# Shaping a minibinder against chorismate mutase

The starting design is an 82-residue minibinder that lays two helices against a mostly helical surface of its target, chorismate mutase from Thermoprotei. All structures and changes in binding described here come from computation, not experiment.

Target sequence: MSYLEELRNEIDVIDEELVRLIAKRLRIVREIARFKVENRIKLLDTQREFKVIEKVRKFSQELGVDPEYLETIFKIIMLICLKEEVRYVEERSSYRCCWEDG

Starting design: VSNRIPPEAQEMIDHYVGFLLEPPFERAKDDLSEEAERRLASEGEAFAQIVAAIVQGPGDEEALRLAREAAERHIREFLASR

Computed backbone of the complex, before any changes:
Amino acid sequence: MSYLEELRNEIDVIDEELVRLIAKRLRIVREIARFKVENRIKLLDTQREFKVIEKVRKFSQELGVDPEYLETIFKIIMLICLKEEVRYVEERSSYRCCWEDG
Amino acid sequence: VSNRIPPEAQEMIDHYVGFLLEPPFERAKDDLSEEAERRLASEGEAFAQIVAAIVQGPGDEEALRLAREAAERHIREFLASR
Repeated sequence: MSYLEELRNEIDVIDEELVRLIAKRLRIVREIARFKVENRIKLLDTQREFKVIEKVRKFSQELGVDPEYLETIFKIIMLICLKEEVRYVEERSSYRCCWEDG
Repeated sequence: VSNRIPPEAQEMIDHYVGFLLEPPFERAKDDLSEEAERRLASEGEAFAQIVAAIVQGPGDEEALRLAREAAERHIREFLASR
């Protein structure tokens, strides 16, 4: 196996782990959305978003990665997760095992 | 037909277009050239397409229009503020 093929195999493993972690994050945000709806909390939480980005930037700096790269990636991840929260809430509003009569 | 986009989705579009533009704004804060403005406009269009597609799905023209309007407003406000 060539050195290039070895490096590409390492990337494939990393990509699989990234997908698994994003999938886990999506499952957790569905549970968070459930909690928010039950407690009448707004889904968009900009204070939390700011705190997440602060942590991402700090950790990026510790690892020697440009914080801007990871900030942009995580903002897109957070948007996808917020959309999942909204979709989860909308599905429960229009689909229930016990539909209301009338 | 106006307002087919739910208010929550409109807020999400506006907020995230601006949120994604923050690093481009930081890069451009000391660059008054027309090239910097063109880069911001290009990045705004890219983020508008991404945000609209995620929030309302690919091909939703009203969401894309709103996202483009948000990008233009955020960029205009940034340019005026530096």

On binder helix 1, M12, Y16, F19 and L20 rest along the target stretch from K75 to L82, while H15 and Y16 hydrogen-bond to target E49. Binder E11, E22 and R27 form salt bridges with target K42, K75 and E68, respectively. Helix 2 brings V51, I54 and V55 to the target patch of L79, I80 and K83. Each round mutates the best design so far, the incumbent.

## The two contact helices

Round 1 tries P23Y/I54E. Binder P23 lies against target E68 and E71, and I54 against target L79 and I80. Predicted binding is about the same, so the incumbent stays. Y23 adds a hydrogen bond to target E68 and E54 a salt bridge to target K83, but binder V55 loses its backbone hydrogen bond to that lysine. Gains and losses may cancel.

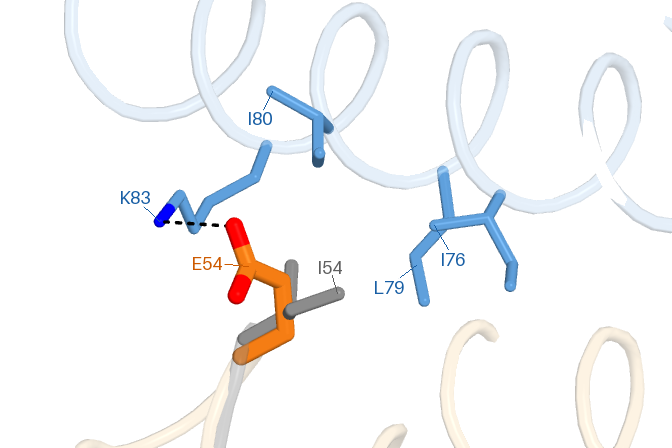
I54E beside target L79, I80 and K83, with the old side chain gray, the new one orange and target residues blue. The close-ups each come from a single predicted structure, whose polar contacts are dashed; some don't hold up in repeat predictions, and the text doesn't count them.

Round 2 makes I54L alone, again over target L79 and I80. The variant is expected to bind about as well as the incumbent and is not kept. Leucine reaches the same partners, which suggests that the exact branching matters little here.

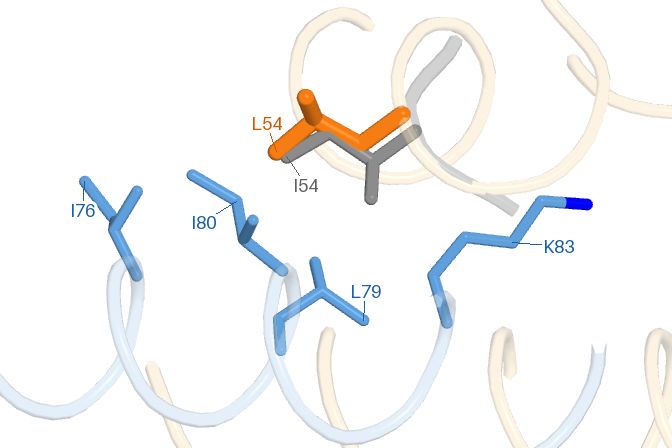
I54L with target I76, L79, I80 and K83.

In round 3, F19I replaces a ring that contacts target E49, I53, K75 and M78. Little change in binding is predicted, and F19 stays. Isoleucine retains only target K75, including the backbone hydrogen bond, and binder P23 loses target E71. The contacts do not explain why these losses are tolerated.

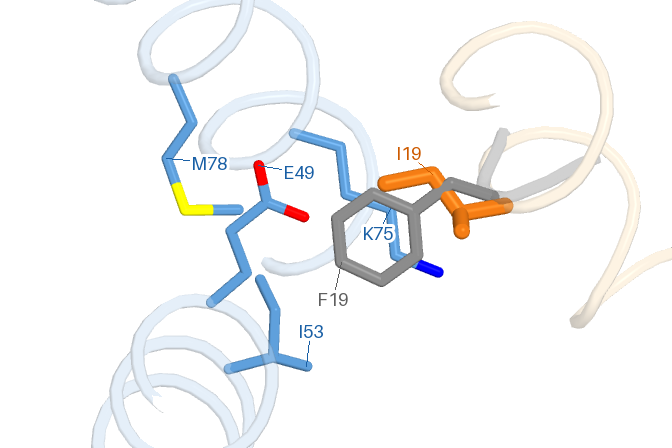
F19I among target E49, I53, K75 and M78.

Round 4 tests M12S, at a methionine resting on target L82. The result is expected to be a weaker binder and is dropped. The complex cannot be modelled reliably, so the new contacts are unknown. Plausibly, a small polar serine cannot cover the leucine as methionine does.

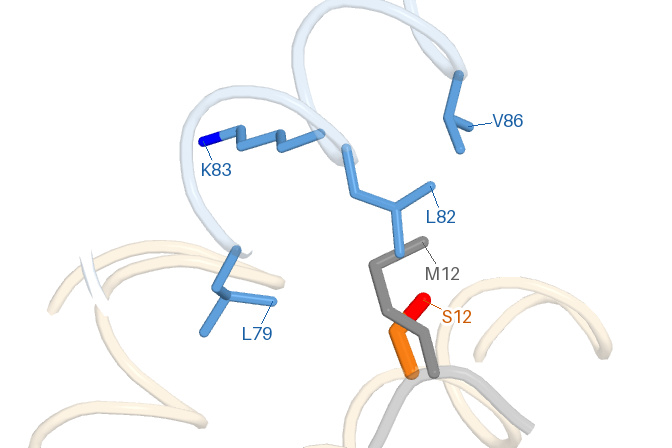
M12S near target L79, L82, K83 and V86.

Round 5 introduces V51W where valine meets target L79. Weaker binding is expected, and valine remains. The variant's placement is again uncertain, though tryptophan may be too bulky for this space.

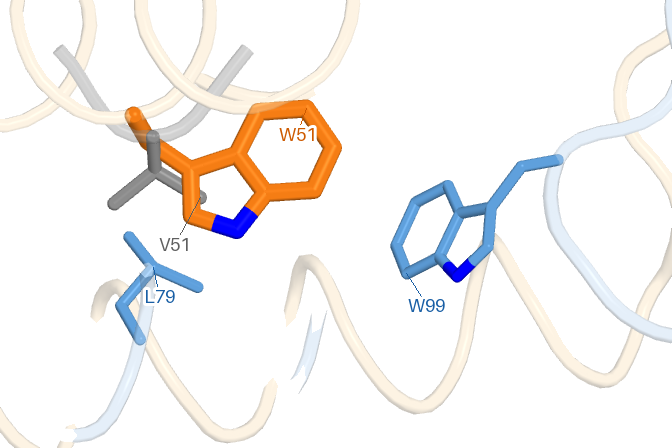
V51W with target L79 and W99.

## The N-terminal loop and positions along the helices

Round 6 makes E8S in the binder's N-terminal loop, where glutamate only grazes target L43 and V86. This design is expected to be a much stronger binder and becomes the incumbent. Serine has no lasting partner, but its neighbors engage: binder I5 gains contact with target R40 and a backbone-to-backbone hydrogen bond with target L43, while binder P6 meets target V86. Removing a charge beside hydrophobic residues probably lets the loop settle, so a mutation can help without making contacts of its own.

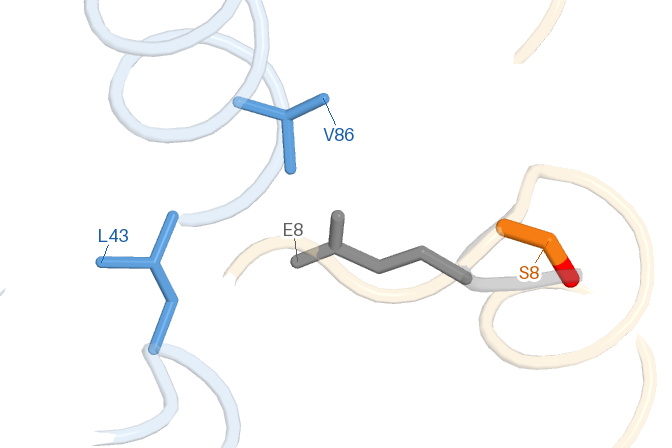
E8S beside target L43 and V86.

Round 7 tries E37M, at a helix 2 position with no consistent target partner. The prediction is a weaker binder, so E37 stays. Methionine finds no partner either. Binder S8 and E11 pick up target W99, but the contacts that I5 and P6 have just gained disappear. That loss may be the cost, although how the mutation causes it is unclear.

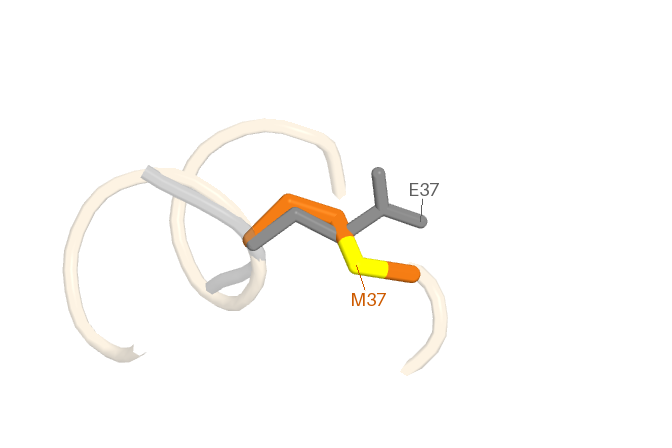
E37M, with no target residue near enough to draw.

Round 8 combines A9D/P23L. Binder A9 has no regular contact with the target, while P23 touches target E68 and E71. The pair is expected to weaken binding and is discarded. D9 gains no partner and L23 keeps proline's, so the contacts offer no explanation. A new charge near the loop might be unfavorable, but neither mutation is isolated.

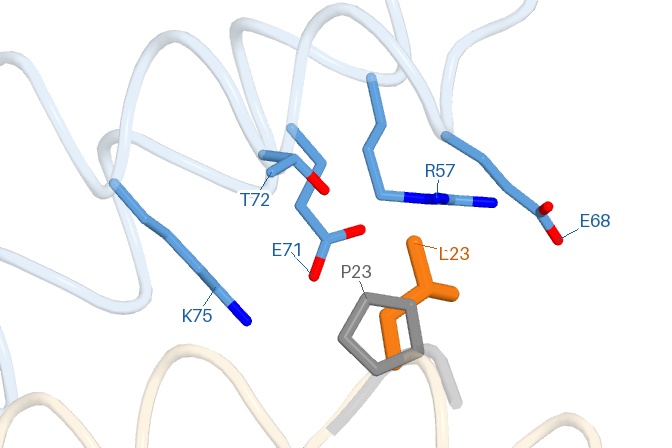
P23L near target E68, E71, T72 and K75.

In round 9, L20A shortens a leucine lying against target K75. A much weaker binder is expected, and the incumbent holds. Alanine scarcely reaches the lysine. Lysine has a long hydrocarbon stem beneath its charge, and leucine likely helps by covering it.

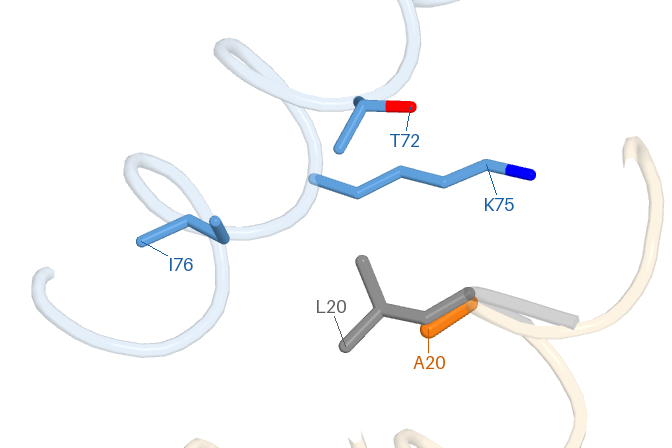
L20A with target T72, K75 and I76.

Round 10 tests Q10R, at a helix 1 glutamine with no persistent target contact. The variant is expected to be a stronger binder, so Q10R joins E8S in the incumbent. Arginine makes no persistent contact either, leaving the gain unexplained. Longer-range electrostatics or a steadier helix are possibilities.

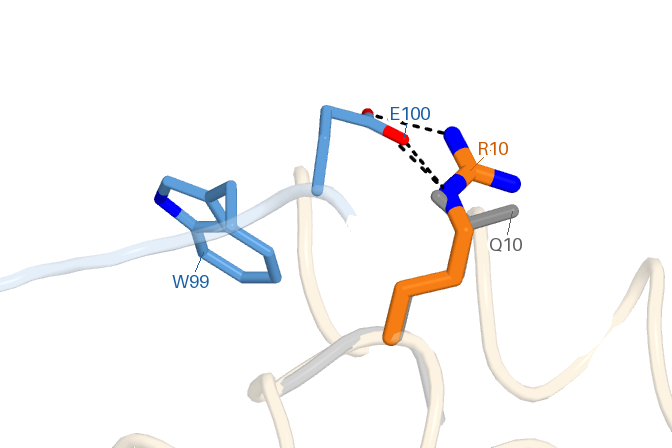
Q10R with target W99 and E100.

Round 11 replaces two prolines with P6I/P23L. Binder P6 sits on target V86, and P23 on target E68 and E71. Stronger binding is expected, and both mutations are carried forward. I6 spans target V86, V89 and E90, whereas L23 keeps only target E68. Binder P7 takes over target L43 from I5 and leaves target L82; binder F19 gains target I53, and binder I50 loses target I76. The wider reach of I6 is a plausible cause, but the credit belongs to the pair.

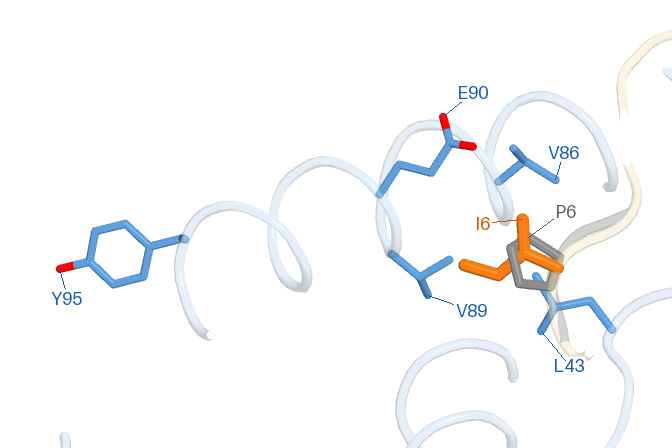
P6I among target L43, V86, V89 and E90.

Round 12 tries I5M/L20A. Binder I5 nestles against target V37, R40 and I41 and bonds to the backbone of target L43, while L20 covers target K75. This variant is expected to be a much weaker binder and is set aside. M5 preserves isoleucine's contacts, but A20 nearly loses the lysine, and binder F19 slips off target I53. Given round 9, L20A is the likely cause.

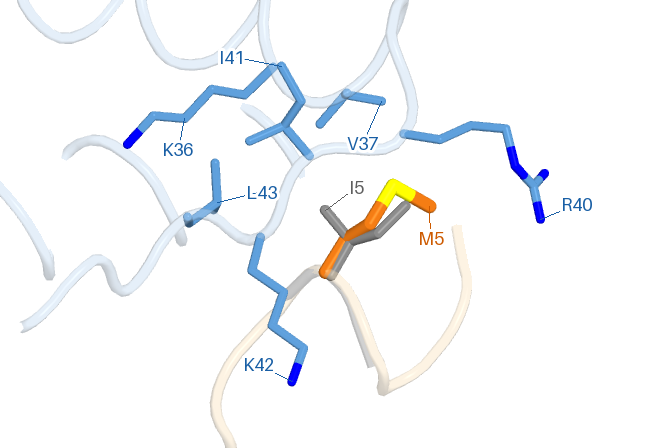
I5M beside target V37, R40, I41 and L43.

## Helix 2 and the edge of the loop

Round 13 makes F47L/V55A. Binder F47 brushes target T72, and V55 has its backbone hydrogen bond with target K83. Binding is expected to be much weaker, so neither mutation is kept. L47 has no stable target contact, A55 retains the bond, and binder M12 shifts from target V86 to L79. These modest changes hardly explain so large an effect. The smaller side chains may support the binder's own fold less well.

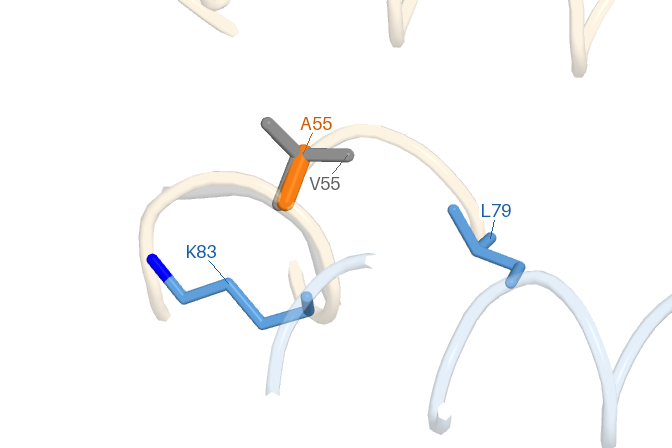
V55A with target L79 and K83.

In round 14, R4Q changes a loop arginine that only skims target K42. Expected binding is essentially unchanged, and the incumbent stands. Glutamine makes the same glancing contact, suggesting that this charge matters little.

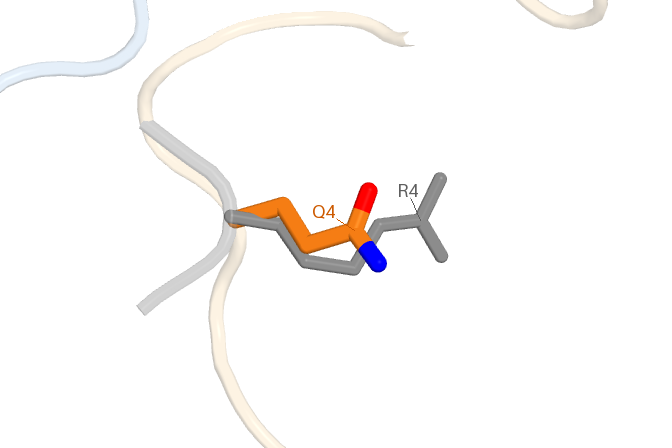
R4Q, with no target residue close enough to show.

## The central patch and its flanks

Round 15 tests L20K/R27K. Binder L20 leans on target K75, and R27 forms a salt bridge with target E68. The pair is expected to give a much weaker binder and is rejected. Both lysines keep those contacts, while binder I54 gains a backbone hydrogen bond to target K83 and binder P7 loses target L44. A positive charge against target K75 is a likely penalty, although R27K may contribute.

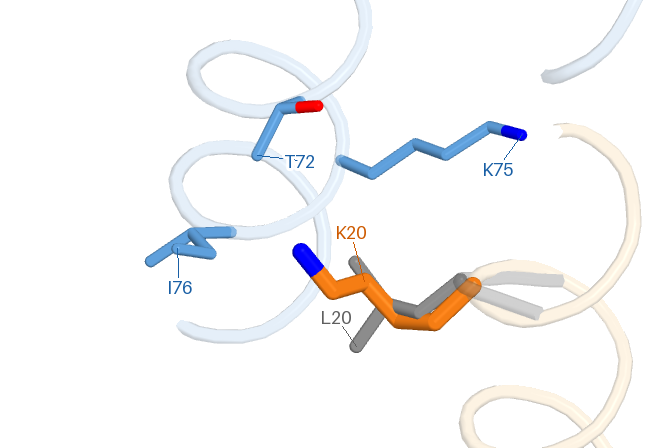
L20K near target T72, K75 and I76.

Round 16 makes Y16F. The tyrosine lies against target E49, M78 and L79 and hydrogen-bonds to the glutamate. A weaker binder is expected, so tyrosine stays. Phenylalanine contacts target M78, L79 and L82 but loses E49 altogether. Since the residues differ only by a hydroxyl, its hydrogen bond probably matters.

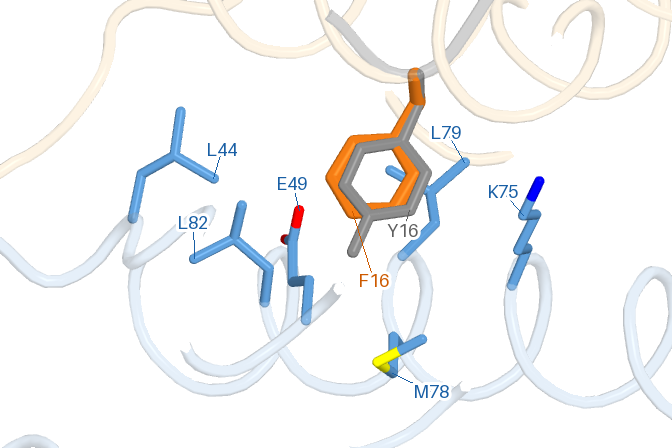
Y16F among target E49, M78, L79 and L82.

Round 17 combines L20Q/E22D. Binder L20 touches target K75, while E22 forms a salt bridge with that lysine and sits near the like charge of target E71. The variant is expected to bind more weakly and is not adopted. Q20 still contacts the lysine, but D22 only grazes it and target F50. The lost salt bridge, greater polarity at position 20, or both could be responsible.

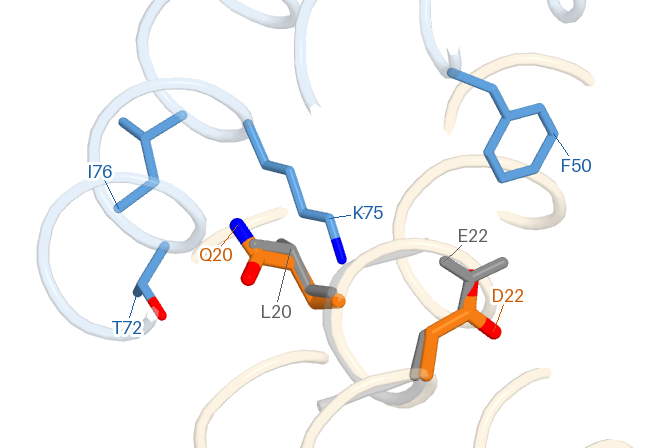
L20Q/E22D with target F50, T72, K75 and I76.

In round 18, I6W enlarges the loop residue lying across target V86, V89 and E90. This is expected to be a weaker binder, and isoleucine remains. Tryptophan keeps those partners and adds target V37 and L43, while binder P7 trades target L43 for L82. The ring may displace its neighbor, a reminder that more contacts need not mean a better fit.

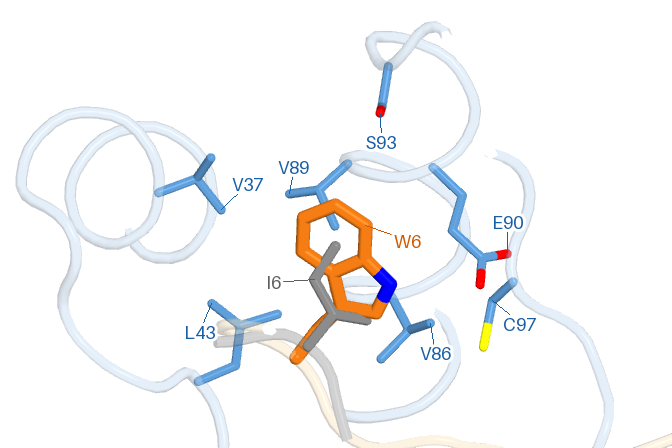
I6W among target V37, L43, V86, V89 and E90.

Round 19 tries V55D, at the valine with a backbone hydrogen bond to target K83. Much weaker binding is expected, and the incumbent is retained. Aspartate loses that bond and hardly meets the lysine, forming no salt bridge. Binder Y16 also loses packing against target E49, and F19 against target I53. An unpaired charge here may unsettle the wider interface.

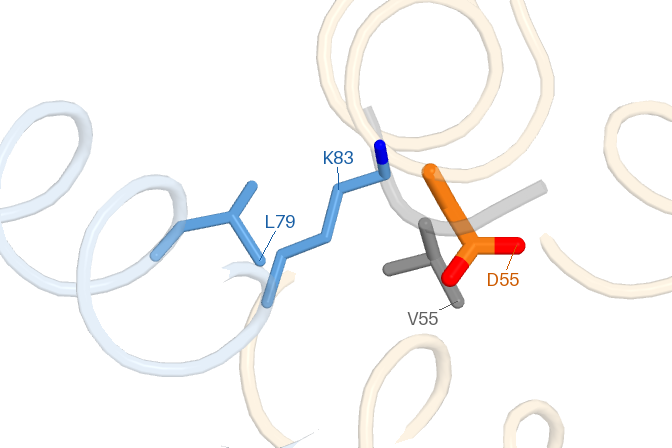
V55D beside target L79 and K83.

## The interface as a whole

The best design is the incumbent from round 11, carrying P6I/E8S/Q10R/P23L. It is expected to be a much stronger binder than the start, and its interface is modelled with confidence.

Final design: VSNRIIPSAREMIDHYVGFLLELPFERAKDDLSEEAERRLASEGEAFAQIVAAIVQGPGDEEALRLAREAAERHIREFLASR

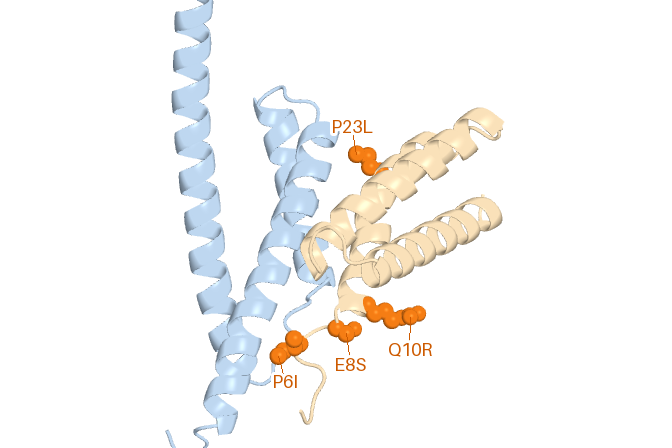
The final complex, with the target pale blue, the binder pale orange and side chains that differ from the start as orange spheres.

The predictions favor a binder loop lying close to the target, with I5 bonded to the backbone of target L43, an aliphatic I6 over target V86 and V89, and a small, neutral S8. They also favor arginine at nearby position 10, for no evident contact reason.

On helix 1, they favor hydrophobic M12 against target L82, the Y16 hydroxyl toward target E49, and especially L20 against target K75. The salt bridges from binder E22 and R27 appear worth keeping, though neither is tested alone. On helix 2, they favor compact, nonpolar valines at 51 and 55. Binder positions 19 and 54 tolerate the substitutions tried.

The predictions argue against tryptophan at binder positions 6 and 51, acidic side chains at 8 and 55, and trimming 12 or 20 to a small residue. Polar replacements at 20 and the smaller pair F47L/V55A are also disfavored, on the evidence of combined mutations.